# Mutations at the interface of a minibinder and a bacterial thioesterase domain-containing protein

The target is a bacterial thioesterase domain-containing protein.

Target sequence: MSDPLTAQEQHKRRQAVRELMPRTPFIGGLGIVFERYEPDDVVIRLPFRTDLTNDGTYFHGGVIASVMDTAGAAAAWSNHDFDRGTRAATVAMSIQYTGAAKRCDLLCHARTARRRKELTFTEITATDPDGNIVAHAVQTYRIV

Starting binder sequence: MTLKEKEEFLAFAQEDKVRAEARDAANSGKHGQFDLAVGLAVLIARLEREIAELRRTGRVEDPT

Here is the predicted structure of the unmutated complex.
């Protein structure tokens, strides 16, 4: 059994997740950018691209969901105690698409609502750059 | 990140991957859609490419 991680090692692991997410095949391929990565408080921007849209104008709903899922996961990792686990999955996510954003970047704002054992519950709001709501989500993220 | 920062983070990631793999062996039977050790391998490979390109050209763009 290895020794517990120091506070500095915990911080570096949290930062490693921040660095790897934009470098992974699918999510990295979308071109995400972290605008904020603080404990339990994350903002991810997705730069607009026409190949991520339904029709040249509006982001595909699946793209929006993918970035919201990533933002919630990032919030969970951003203050995670790595002595508790390193393997994860989204258990559930519920999204309501309540607005639209025309030919502009998407901002996904994620905050941790609660940590309970291996589960982290997050809330995500997707907006345009002016703060107009595009979607709301709740997510359950499991780290073991 | 600058070249020096990338090199320092690469060294950290290489060491931390070894530690994460040891944890995985101790906790076999826990499963997920993401594994830190696998994620660190991706990060290592990408940083190695970024460092090599930066050394060759004097420039590289971090993922946005």
């Amino acid at each position: 059994m290895s020794d517990p991680l120091t506070a500095q090692e915990q911080h570096k692991r949290r930062q490693a997740v921040r660095e790897l997410m934009p470098r992974t095949p699918f999510i990295g391929g979308l071109g995400i950018v972290f605008e904020r990565y603080e404990p339990d408080d994350v903002v991810i921007r997705l730069p607009f691209r026409t190949d991520l849209t339904n029709d040249g104008t509006y982001f595909h709903g699946g793209v929006i969901a993918s970035v919201m899922d990533t933002a919630g996961a990032a919030a969970a990792w951003s203050n995670h105690d790595f002595d508790r686990g390193t393997r994860a999955a989204t258990v559930a996510m519920s999204i309501q698409y309540t607005g639209a954003a025309k030919r502009c970047d998407l901002l996904c704002h994620a905050r941790t609502a609660r940590r309970r054992k291996e589960l982290t519950f997050t809330e995500i709001t997707a907006t345009d750059p002016d703060g107009n709501i595009v979607a709301h989500a709740v997510q359950t993220y499991r780290i073991v | 990140m600058t070249l020096k920062e990338k090199e320092e983070f690469l060294a950290f990631a290489q060491e931390d991957k070894v530690r994460a793999e040891a944890r995985d062996a101790a906790n076999s039977g826990k499963h997920g859609q993401f594994d830190l050790a696998v994620g660190l391998a991706v990060l290592i490979a990408r940083l190695e490419r970024e460092i090599a390109e930066l050394r060759r050209t004097g420039r590289v763009e971090d993922p946005t």

All structures and outcomes described here are computed predictions, and no binding has been measured.

## 1. D24N

Carrying D24N, the binder is predicted to bind the target far more readily. In the binder's first helix, D24 forms a salt bridge with target R87, whereas N24 lies against the same arginine and hydrogen-bonds to it. Binder D35 already pairs with R87, so a neutral amide may suit this spot better than a second carboxylate. This candidate becomes the best design so far.

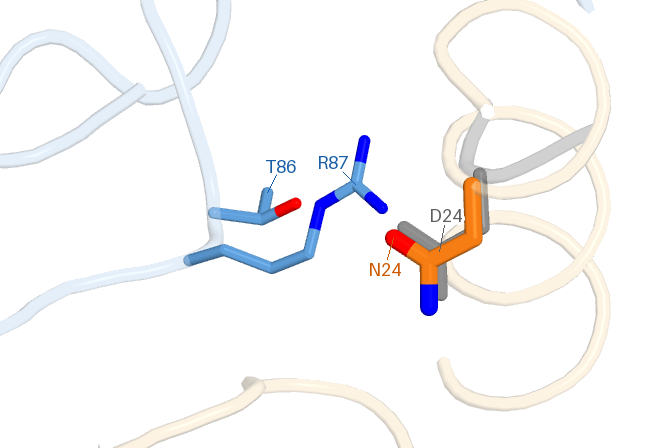
D24N beside target T86 and R87, with the old side chain in gray, the new one in orange and target residues in blue. Dashes in these pictures mark polar contacts in a single prediction; the text counts only contacts that most of the models share.

## 2. F9L and R46S

The variant with F9L and R46S is predicted to bind better. In the first helix, F9 covers target Q15, A16 and E19, while the smaller L9 meets only E19. In the second helix, S46 still touches target R23 but lacks the arginine's hydrogen bond to its backbone. Binder F12 and V42 gain contacts with target A16 and T24, respectively, so shorter side chains may let the helices settle differently. Neither mutation can be credited alone, and both are carried forward.

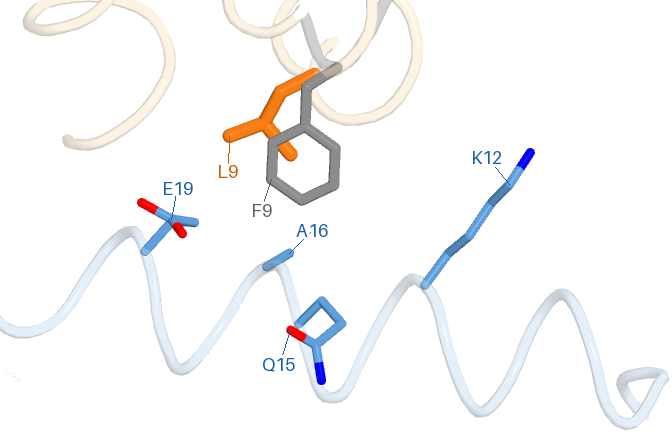
F9L with target K12, Q15, A16 and E19.

## 3. E50Q

With E50Q applied, predicted binding is reduced. E50, in the binder's second helix, forms a salt bridge with target R23, which Q50 hardly reaches. Glutamine has nearly the shape of glutamate, so the missing charge is the likely cause. A new hydrogen bond from binder S46 to that arginine apparently does not compensate, and E50 stays.

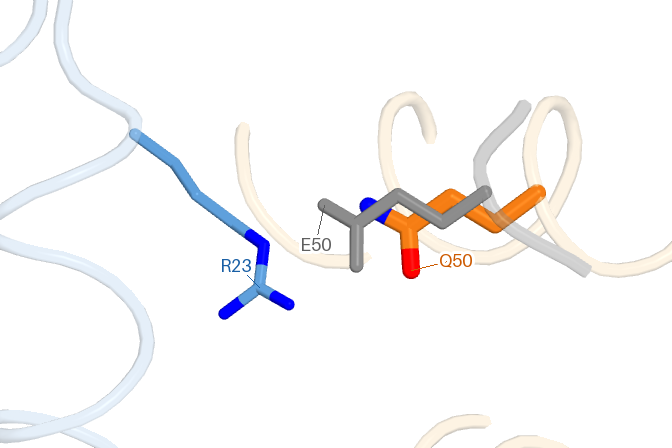
E50Q with target R23.

## 4. L47D

Given L47D, the binder is expected to bind far less readily. L47, in the second helix, only grazes target R23, and D47 makes no lasting target contact, so direct contacts do not explain the size of the loss. Aspartate is a poor helix former and costly to bury, and it may disturb the binder's own fold. The leucine is retained.

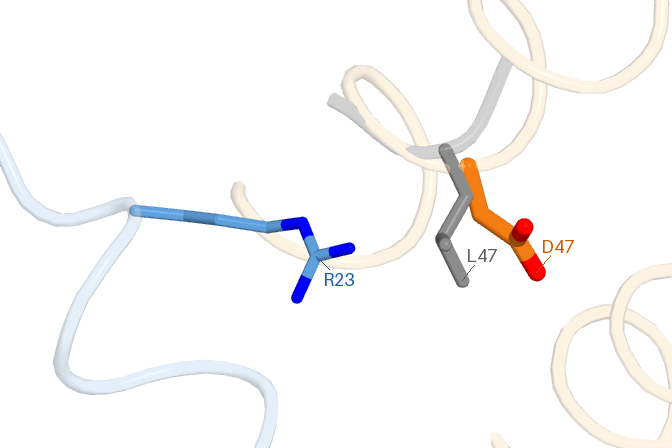
L47D with target R23.

## 5. R23I

The R23I variant is predicted to bind about as well as the best design so far. The binder's R23, in the first helix, rests on target T86, and isoleucine extends that contact to F82 and G85. Binder L36 meanwhile loses touch with target F82, so one nonpolar contact may simply replace another. The mutation is not kept.

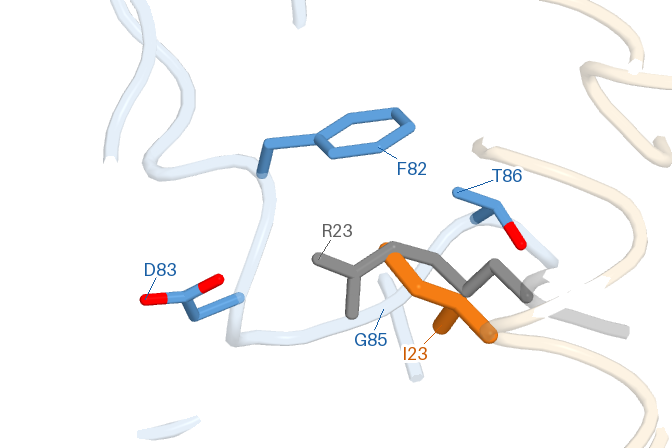
Binder R23I with target F82, D83, G85 and T86.

## 6. R19Q and S46Q

With R19Q and S46Q applied, modelled binding is weaker. In the first helix, Q19 hydrogen-bonds to target R13, where R19 had brought two positive charges close together. Binder Q46 touches target R23, as the serine did. These seemingly harmless contacts neither explain the loss nor show which mutation causes it, and both are dropped.

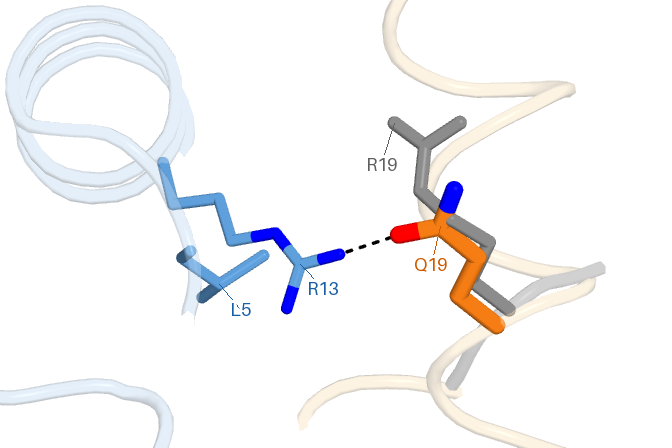
R19Q with target L5 and R13.

## 7. K30Y

Bearing K30Y, the binder is predicted to bind much as before. This loop position keeps its backbone hydrogen bond to target R87 and its contact with V144, and the tyrosine adds packing against target R87, A88 and R142. The extra surface brings no clear benefit, which suggests that the backbone bond matters more than the side chain. K30 remains.

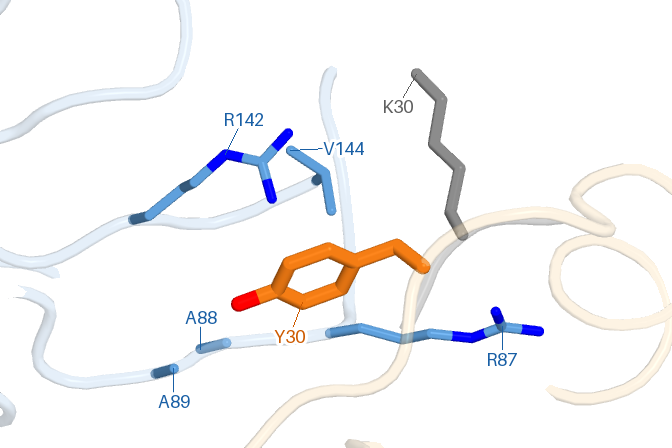
K30Y with target R87, A88, A89, R142 and V144.

## 8. K30E and L36S

The candidate combining K30E and L36S is predicted to bind far worse. Binder E30 keeps the lysine's contacts and adds a salt bridge with target R142. L36, in the second helix, lies against target R13, F82 and T86; serine preserves the backbone pairing with T86 and adds a hydrogen bond there, but loses the other two residues. The lost nonpolar packing is the likelier cause, although the two effects are not separated. Neither mutation is kept.

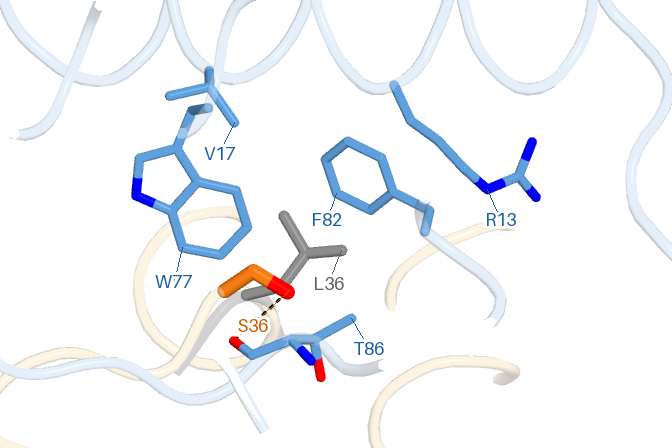
L36S with target R13, V17, W77, F82 and T86.

## 9. N24D

With the reversion N24D applied, computed binding is reduced. Aspartate restores the salt bridge with target R87 but gives up the hydrogen bonds that N24 makes to it, including one involving the backbone. In agreement with the first candidate, neutral hydrogen bonding seems to serve better here than an additional charge pair. N24 stays.

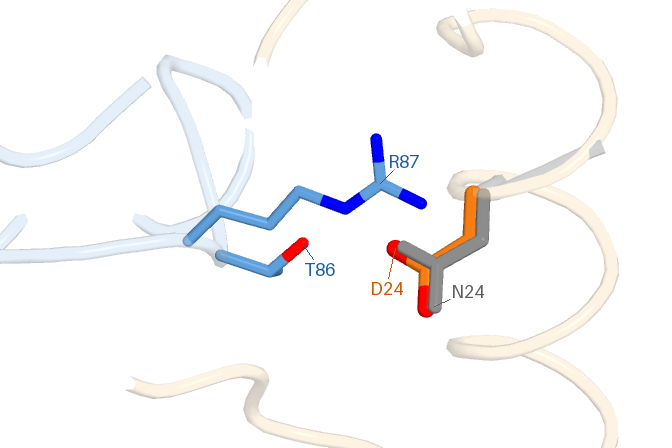
N24D with target T86 and R87.

## 10. L9Y and L43F

Carrying L9Y and L43F, the binder is expected to bind about as readily as before. Binder Y9 adds target K12 and A16 to the leucine's contact with E19. In the second helix, F43 meets target E19, L20 and R23, just as L43 does. The rings appear to be accommodated without net gain, though opposing effects could cancel. Both leucines are retained.

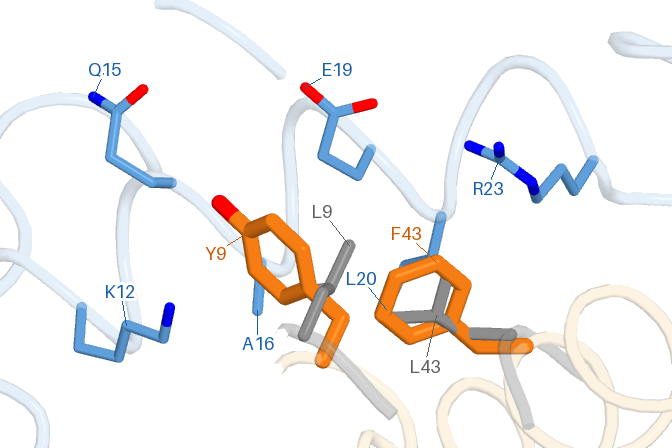
L9Y and L43F with target K12, Q15, A16, E19, L20 and R23.

## 11. D16Q

The D16Q variant is predicted to bind better. In the first helix, D16 forms a salt bridge with target R13, whereas Q16 lies against target F82. Nearby, binder R19 leaves the like-charged target R13 and pairs with target D83, and binder A20 meets target T86. A better fit of this helix along the target's F82 to T86 segment plausibly outweighs the lost salt bridge and the loss of binder N24's hydrogen bond to target R87. This candidate becomes the best design so far.

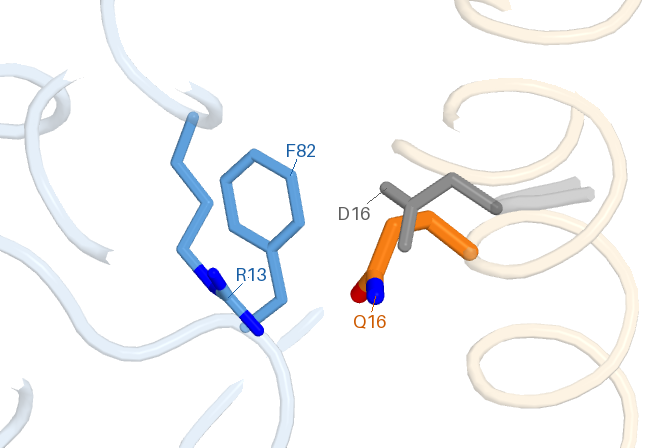
D16Q with target R13 and F82.

## 12. L36R and E50N

With L36R and E50N applied, predicted binding is greatly reduced. The binder cannot be placed reliably on the target, so its new contacts are unknown. L36R puts a charge where leucine had nestled against target W77, F82 and T86, and E50N removes the charge that paired with target R23. Either could be damaging, and both are discarded.

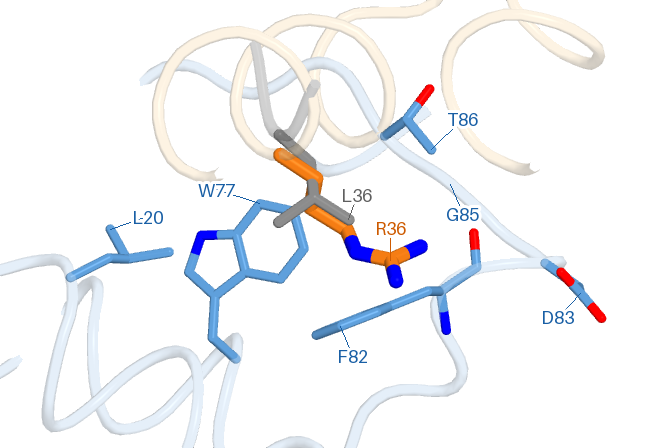
L36R, laid onto the earlier design's pose, with target L20, W77, F82, D83, G85 and T86.

## 13. G39I

Given G39I, the binder is predicted to bind less readily. G39, in the second helix, scarcely contacts target L20, while isoleucine presses on both L20 and T24. However, binder V42 loses target R23 and binder L43 loses target A16, suggesting that the added bulk props the helix away from the surface. The glycine stays.

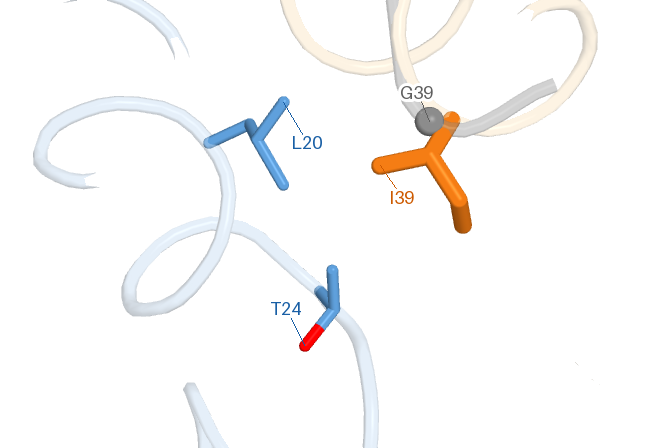
G39I with target L20 and T24.

## 14. G32I

The G32I variant is expected to bind worse. G32 sits in a binder loop that skims target R87, A88 and A89. Isoleucine packs against R87, but binder K30 loses its backbone hydrogen bond to that residue, even as hydrogen bonds form elsewhere. Glycine may permit a loop shape that a branched side chain resists, and it is retained.

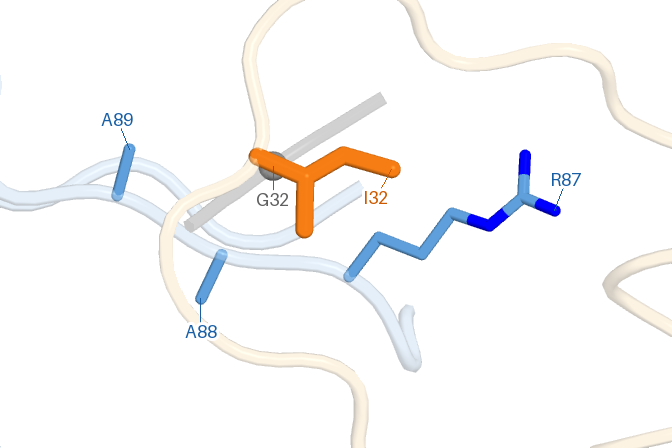
G32I with target R87, A88 and A89.

## 15. R23Q

With R23Q applied, modelled binding is diminished. In the best design so far, binder R23 runs along target D83 to T86 and hydrogen-bonds to the backbone of D83 and R84. Glutamine bonds instead to the backbone of target F82 and G85 and packs against only D83 and T86, while binder A20 loses target T86. Since isoleucine was tolerated in an earlier design, reduced packing is a likelier explanation than lost charge. The arginine stays.

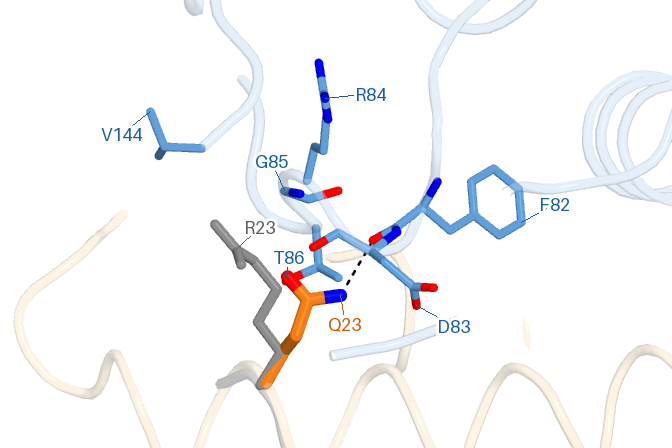
Binder R23Q with target F82, D83, R84, G85, T86 and V144.

## 16. L43W

Bearing L43W, the binder is predicted to bind less readily. L43 spans target A16, E19, L20 and R23, but tryptophan keeps only A16 and E19. Phenylalanine, tried alongside L9Y, preserved the leucine's contacts, so the larger indole probably exceeds the available space. L43 remains.

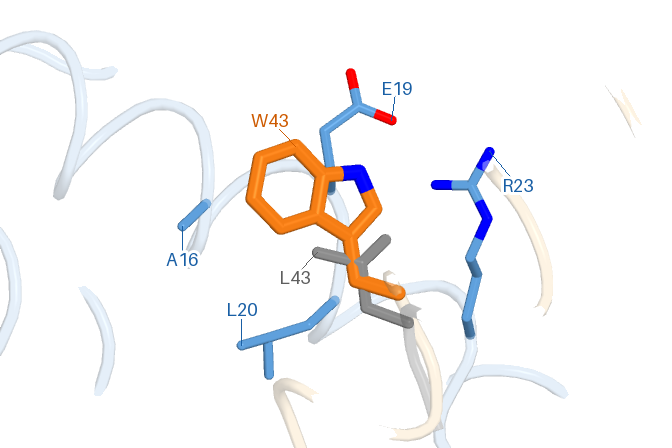
L43W with target A16, E19, L20 and R23.

## 17. F12Y and A20L

The candidate with F12Y and A20L, both in the first helix, is predicted to bind far worse. Y12 keeps the phenylalanine's contacts with target K12, R13 and A16. Binder L20 reaches target F82 as well as T86, but binder Q16 loses F82, and binder R23 no longer packs against target R84 and T86. The leucine may be crowding out its neighbours, although a cost from the tyrosine hydroxyl cannot be excluded. Neither mutation is kept.

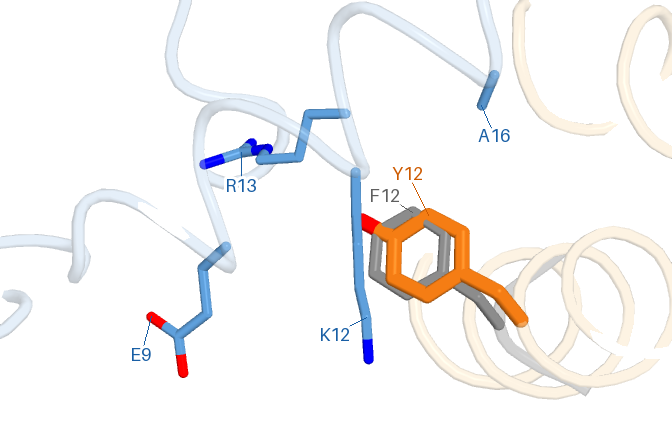
F12Y with target E9, K12, R13 and A16.

## The best design and what the target favors

The best design overall is candidate 11, which carries F9L, D16Q, D24N and R46S and is predicted to bind far better than the starting binder, with a confidently modelled interface.

Final binder sequence: MTLKEKEELLAFAQEQKVRAEARNAANSGKHGQFDLAVGLAVLIASLEREIAELRRTGRVEDPT

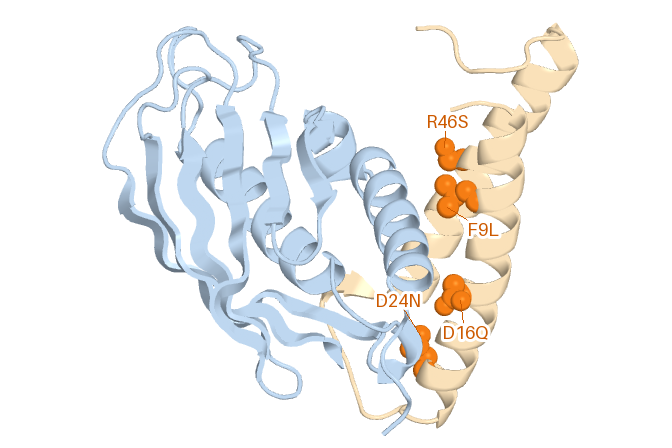
The final complex, with the target in pale blue, the binder in pale orange and the side chains that differ from the start as orange spheres.

The predictions favor a binder anchored by backbone hydrogen bonds from its residues 30, 33, 34 and 36 to the target strand at T86 to A88. Nonpolar side chains lie alongside: binder F34 on target L20 and W77, binder L36 on target W77 and F82, and a moderately sized residue such as leucine at binder position 43 against the target helix from A16 to R23.

Around this core, they favor acidic binder residues at 35 and 50, facing target R87 and R23, but neutral amides at 16 and 24, even though aspartates there can form salt bridges. Binder position 23 suits a side chain that packs broadly near target G85 and T86. Leucine at binder position 9 and serine at 46 are favored as a pair.

The changes to avoid in the binder are bulk in place of G32 or G39, tryptophan at 43 and aspartate at 47. Polar residues at 36 and a larger residue at 20 also appear unfavorable, although that evidence comes only from paired mutations.